# Shaping a minibinder for an RTX toxin-activating acyltransferase

A tyrosine sits on a strand of our target, with another tyrosine beside it and helices and loops nearby. The protein is an RTX toxin-activating lysine-acyltransferase from Enterobacterales, and its designed partner is a 77-residue minibinder. All structures and outcomes here come from prediction, not experiment.

Target sequence: MSEWQQRILPSFELNQFCYYEDEHGHPIAFCNWAFLSEQNRDELLSGERELIHTDWRSGPHIFFPEMIAPFGHGREVARDLRRRVFLPWKGQKACTVRGKLDVQNNRCIRQVQWFFV

Starting binder: DEFIDFERKDGSEVRIRRRRKIISEYREYLIKLLIAIRLKKEGIIMKELIKYIKKNPKKYEKKYGDEISFFIKELFN

Backbone model:
């Protein structure tokens, strides 16, 4: 199964995503999330395996596979997520993983980021 | 699908619109473009995604903002 089928399509099927446009209809942001069991979250954060369909509603822990705002709208998107989209989950801990290029060793380093919704 | 307005610290205003339905190949293509742009900024290259984007550079051109159009041109360099 392709990376996109595993990381994107389940969020469309489950309506666990937000897509954002500017006032002209141009795309500016996308994010999606899964509700994971503790075990599934720990396995995914460690990098042991990739996300699969059955993970997406396996428990109560919020994980964002994609959080994308490449044109400077990250702050507004985060505020919308906290104020409207995740209002029922206010105060809960969430996480995501960022890839960071390690130029010295020519490899991608994974960084886990934790935050509250 | 309403607009959401924000005021930044410098006094400028930002207006965004949240969409929660993806019912077309068009919106999926736009989302893949956003992902590709982020990955390129992080120095990560996904050949299959870049190849997909390059197949149809003008199909949805009128929906692109200047920043996306610029990044697409860089992909062809």
């Amino acid at each position: 199964m392709s990376e996109w089928q595993q990381r994107i399509l389940p969020s469309f099927e489950l309506n666990q995503f937000c897509y954002y446009e500017d006032e002209h209809g141009h795309p500016i942001a996308f994010c999606n999330w899964a509700f994971l069991s503790e075990q599934n979250r720990d396995e995914l954060l460690s990098g042991e395996r990739e996300l699969i369909h059955t993970d997406w509603r396996s428990g109560p822990h919020i994980f964002f596979p994609e959080m994308i705002a490449p044109f400077g709208h990250g702050r507004e998107v985060a505020r919308d997520l906290r104020r409207r989209v995740f209002l029922p989950w206010k105060g809960q801990k969430a996480c995501t993983v960022r890839g960071k290029l390690d130029v010295q060793n020519n490899r991608c380093i994974r960084q886990v980021q934790w935050f509250f919704v | 699908d309403e607009f959401i307005d924000f005021e930044r610290k410098d006094g400028s205003e930002v207006r965004i619109r949240r969409r929660r339905k993806i019912i077309s190949e068009y919106r999926e293509y736009l989302i893949k473009l956003l992902i590709a742009i982020r990955l390129k900024k992080e120095g990560i290259i996904m050949k299959e995604l870049i190849k997909y984007i390059k197949k149809n550079p003008k199909k949805y051109e009128k929906k692109y903002g200047d920043e996306i159009s610029f990044f697409i041109k860089e992909l062809f360099n």

That tyrosine is the target's Y19. At the start, the binder's second strand pairs with the target backbone at Y19 and E21, while its first helix lies across Y19, F30 and P70. Each step mutates the best design so far, and changes carry forward only when they improve on it.

## 1. E48D/F71Y

E48D/F71Y ranks better and is kept. In the binder's second helix, F71 touched only the target's own F71. Tyrosine retains that contact, reaches target H26 and P27, and hydrogen-bonds to the P27 backbone. The added hydroxyl is a plausible source of the gain, though binder D48, which grazes target M1, arrives with it.

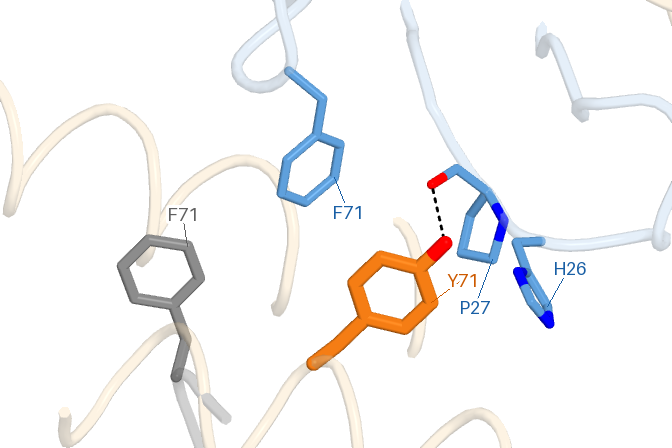
Binder F71Y beside target H26, P27 and F71, with the old side chain gray, the new one orange and target residues blue. Each close-up shows one of several predicted models, with close polar atoms joined by dashes; the description keeps to bonds found in a majority of the models.

## 2. R20I/R38Y

This pair ranks far worse, and no reliable complex emerges. The binder's loop residue R20 hydrogen-bonded to the target backbone at N15 and F17 and lay against C18 and W33. Isoleucine has no side-chain donor for such bonds. Binder R38 also touched target I68, so either mutation could contribute.

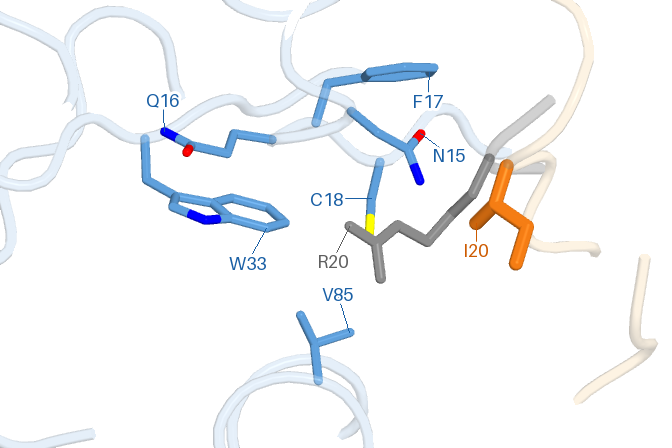
Binder R20I near target N15, F17, C18 and W33.

## 3. F3L/R27L

F3L/R27L is predicted to be damaging. Near the binder's N-terminus, F3 rested on target E23, which leucine no longer holds. In the first helix, L27 still meets target Y19 but cannot form arginine's salt bridge with E21. Both substitutions give up an interaction.

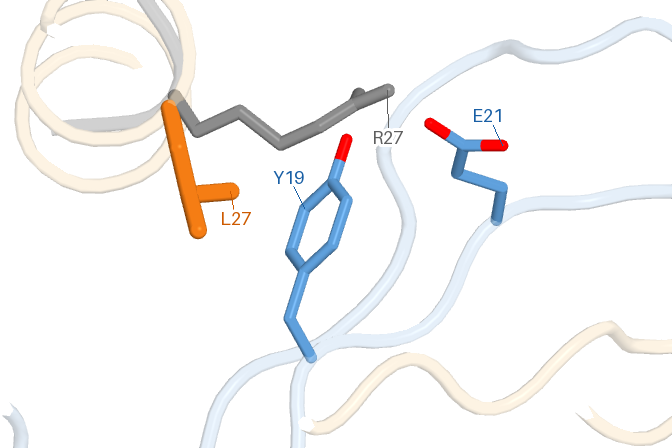
Binder R27L with target Y19 and E21.

## 4. R18E/D48N

With R18E/D48N, the design ranks worse. On the binder's second strand, R18 paired with target D80 and reached V85. Glutamate loses both and pairs with target R84 instead, while neighboring binder R20 loses part of its hold. The new salt bridge appears a poor exchange, although binder N48 also drops the faint contact with target M1.

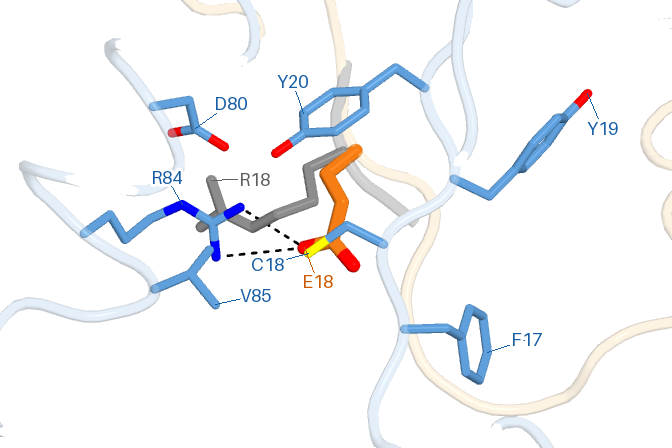
Binder R18E among target C18, Y20, D80, R84 and V85.

## 5. L34F/I35D

The prediction for L34F/I35D is severely damaging, with no dependable binding pose. In the first helix, binder L34 fitted against target P27, I28, A29 and P70, and binder I35 against W4, I8 and I68. Phenylalanine may crowd the first patch, while aspartate would bring a charge into the oily second one.

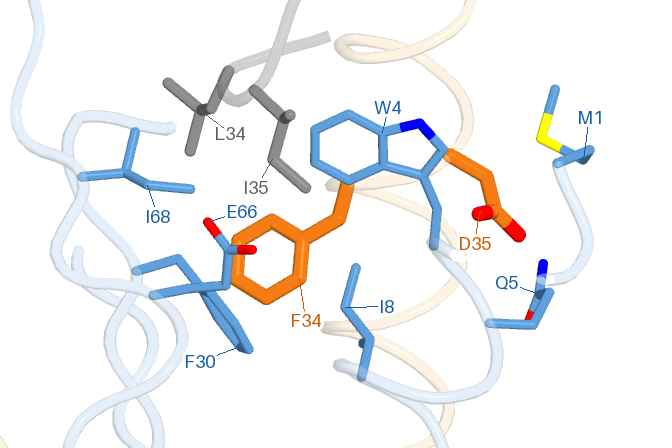
Binder L34F/I35D overlaid on the earlier pose, near target W4, I8, F30 and I68.

## 6. I4L/R20I

I4L/R20I ranks worse. On the first strand, binder L4 touches target D80 just as isoleucine did. Binder I20, however, only skims target N15, F17 and C18, without the backbone hydrogen bonds or the W33 contact. Together with step 2, this suggests arginine suits the position, though R20I is never tested alone.

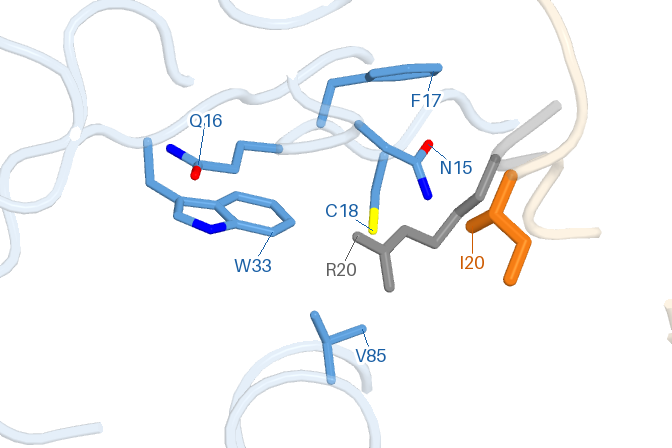
Binder R20I beside target N15, F17, C18 and W33.

## 7. F6P/R17K

These mutations rank far worse and leave the binder's placement uncertain. Binder F6 lay against target E76 and R79. Proline removes that ring and a backbone hydrogen-bond donor, probably disturbing the first strand. Binder R17 bonded to target E21 through its backbone, which lysine could also do, so proline is the likelier cause.

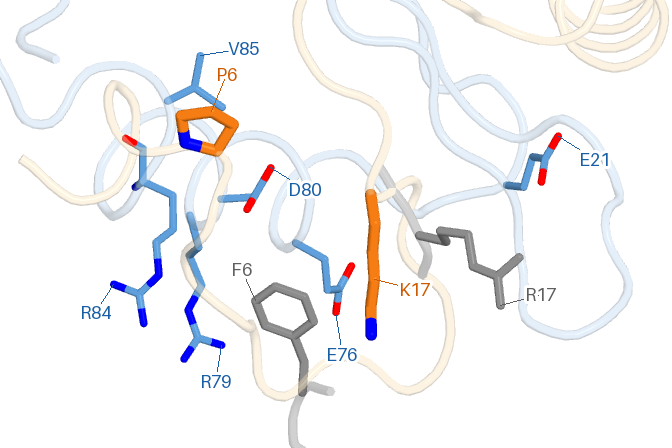
Binder F6P/R17K overlaid on the earlier pose, with target E21, E76 and R79.

## 8. I16L/F76E

I16L/F76E is predicted to be advantageous, and both mutations carry forward. On the second strand, binder L16 keeps target Y20 and I28 and trades E76 for H73, perhaps because its branching fits better. The binder's own position 76 has no lasting target contact before or after, so the contacts cannot explain any effect it has.

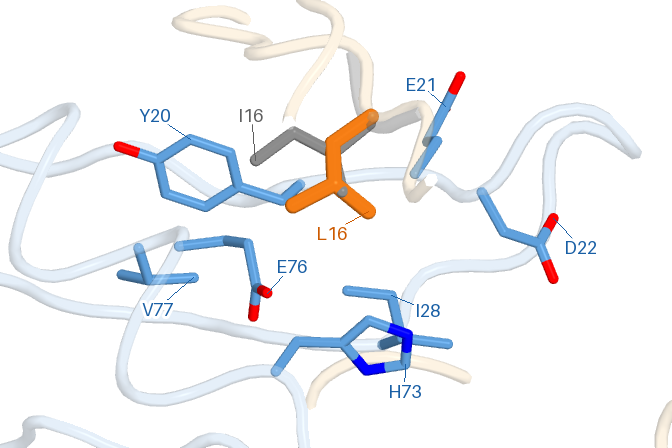
Binder I16L with target Y20, I28, H73 and E76.

## 9. L16E/L30A

L16E/L30A ranks far worse, yielding no trustworthy pose. Glutamate puts a charge where binder L16 nestled against target Y20, I28 and H73, close to the acidic D22 and E76. Alanine shortens binder L30, which covered target P27. Losing hydrophobic packing on both strand and helix is a likely explanation.

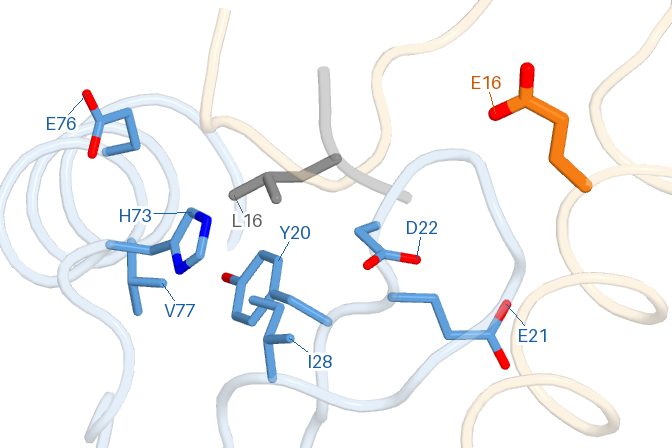
Binder L16E overlaid on the earlier pose, among target Y20, D22, I28, H73 and E76.

## 10. K21G/R38F

This combination ranks better and becomes the best design so far. Binder K21 only brushed target F17 and Y19, whereas glycine makes a backbone hydrogen bond to N15. The loop's contact with target F12 passes from binder I22 to I23.

In the helix, binder F38 gives up arginine's salt bridge with target E66, keeps I68 and adds P70. A ring suits that nonpolar surface, but the two mutations' contributions cannot be separated.

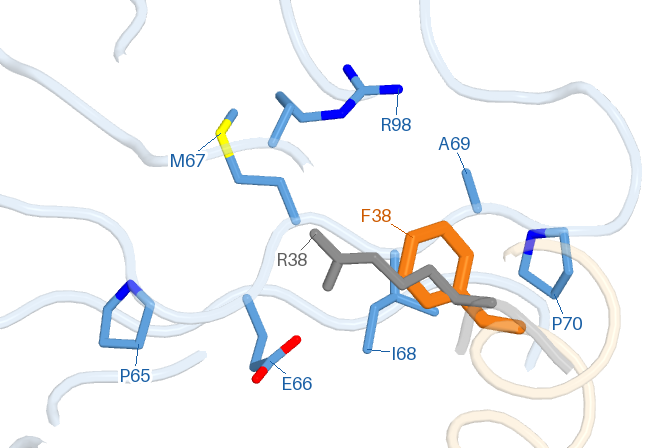
Binder R38F near target E66, I68 and P70.

## 11. V14Y/I31V

V14Y/I31V is predicted to be highly damaging. On the second strand, binder Y14 adds target H73 and a hydrogen bond to E76, but binder R8 loses its bonds to target G72 and E76, and binder F3 leaves E23. The bulky tyrosine may displace R8. In the helix, binder V31 retains target F12, Y19 and F30, though perhaps less snugly.

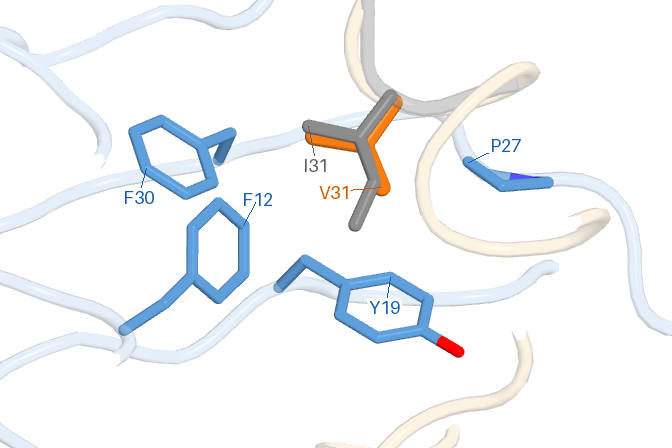
Binder I31V against target F12, Y19 and F30.

## 12. G21A/R27K

Modest as it looks, G21A/R27K ranks far worse. Binder A21 loses the backbone bond to target N15 and only grazes F17, suggesting that the loop needs glycine's flexibility to make that bond. Binder K27 preserves the salt bridge with target E21 but loses arginine's hydrogen bond to the G25 backbone.

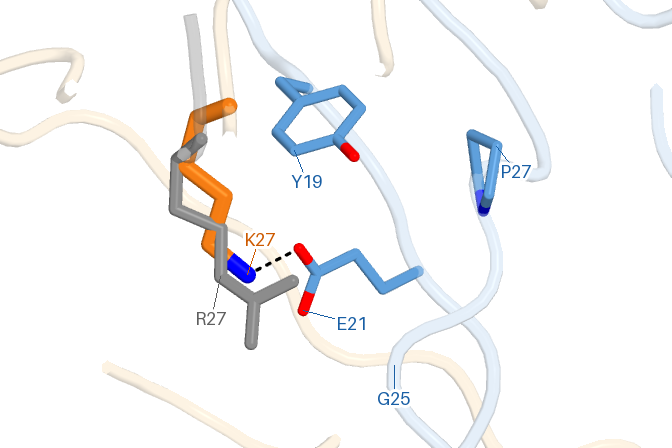
Binder R27K with target E21 and G25.

## 13. I35L/M46N

I35L/M46N is predicted to be tolerated, ranking about the same, and is not kept. Binder L35 holds target I68 but releases W4 and I8, and the loop's N46 loses methionine's contact with target E3. Binder Y71 gains packing on target H26 and P27, which may compensate. Unlike aspartate in step 5, leucine keeps position 35 nonpolar.

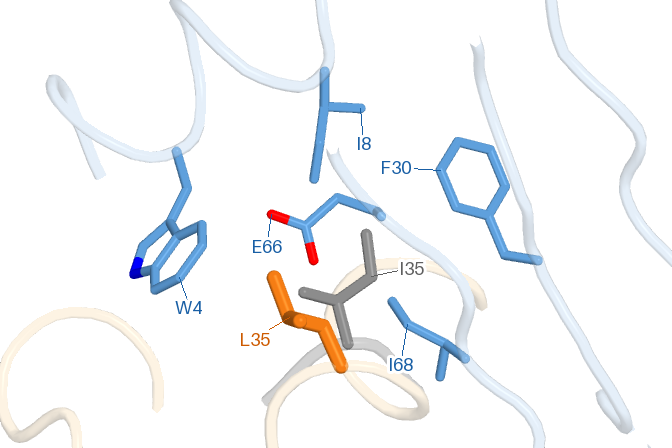
Binder I35L near target W4, I8 and I68.

## 14. F6I/V14T

The design ranks worse with F6I/V14T. Binder I6 keeps target E76 but no longer reaches R79, while binder T14 leaves E76 to hydrogen-bond with E23. As in step 11, binder R8 loses its bonds to target G72 and E76, and binder F3 loses E23. The original residues may help hold this hairpin in position.

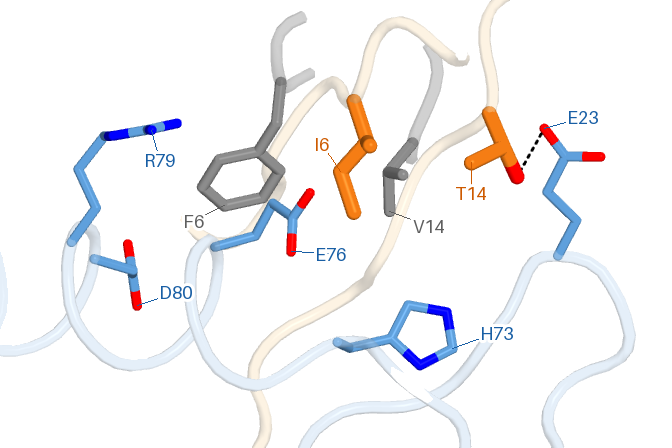
Binder F6I/V14T with target E23, E76 and R79.

## 15. K32L/L39Y

K32L/L39Y ranks better and is retained. In the first helix, binder L39 had no consistent target contact, but tyrosine packs against target E66 and hydrogen-bonds to it. Binder L32 meets target W4 as lysine did, now without a charge. Binder L49 and Y52 also gather around W4, while binder I35 leaves W4 and I68. The new bond and the repacking could both help.

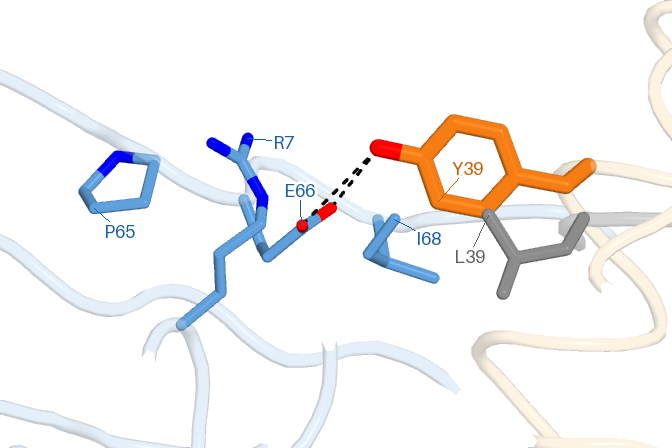
Binder L39Y beside target E66.

## 16. R17M/I31V

R17M/I31V ranks worse. Binder M17 keeps the backbone pairing with target E21, and binder V31 keeps target F12, Y19 and F30. Binder F3 and R15 do lose target E23, but the contacts explain little else. Both designs containing I31V fall behind, hinting that isoleucine's extra carbon matters without proving it.

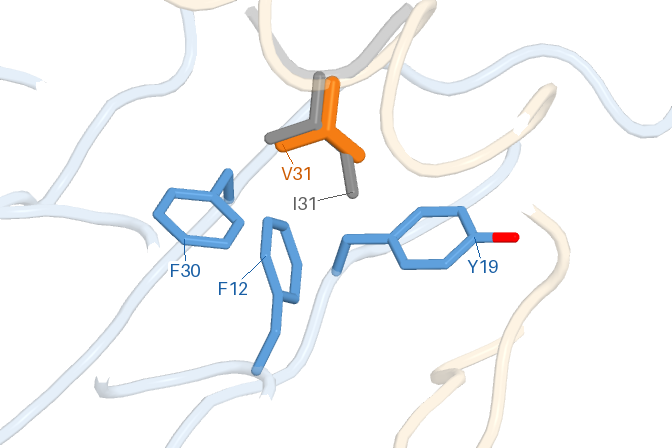
Binder I31V with target F12, Y19 and F30.

## The resulting design

The overall best comes from step 15 and carries I16L, K21G, K32L, R38F, L39Y, E48D, F71Y and F76E. It ranks far better than the start, and its interface is predicted with confidence.

Final binder: DEFIDFERKDGSEVRLRRRRGIISEYREYLILLLIAIFYKKEGIIMKDLIKYIKKNPKKYEKKYGDEISFYIKELEN

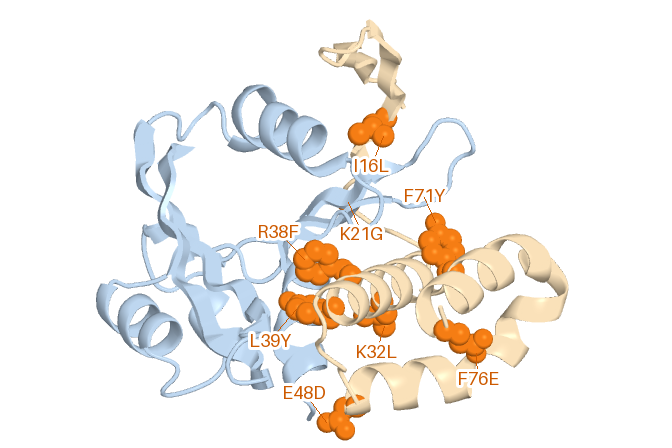
The final complex, with the target pale blue, the binder pale orange and side chains that differ from the start as orange spheres.

## What this target wants

Because the mutations come in pairs, these preferences are inferences. The predictions favor a binder strand paired with target Y19 and E21, with leucine at 16 against target Y20 and I28. They favor arginine at binder 18 for target D80, arginine at 20 and glycine at 21 for target N15, and arginine at 27 near target E21 and G25. Binder F6 and V14 seem to support R8 at target E76.

Along the first helix, the favored side chains are nonpolar: L30, I31, L32, L34, isoleucine or leucine at 35, and F38. Together they cover the target's W4, F12, Y19, P27, F30 and P70. Tyrosines at binder 39 and 71 add hydrogen bonds to target E66 and the P27 backbone.

The predictions argue against acidic residues at binder 16, 18 or 35, proline in the first strand, extra bulk at 14 or 34, and trimming 30 or 31. They also disfavor new contacts that come at the cost of the arginines' existing bonds.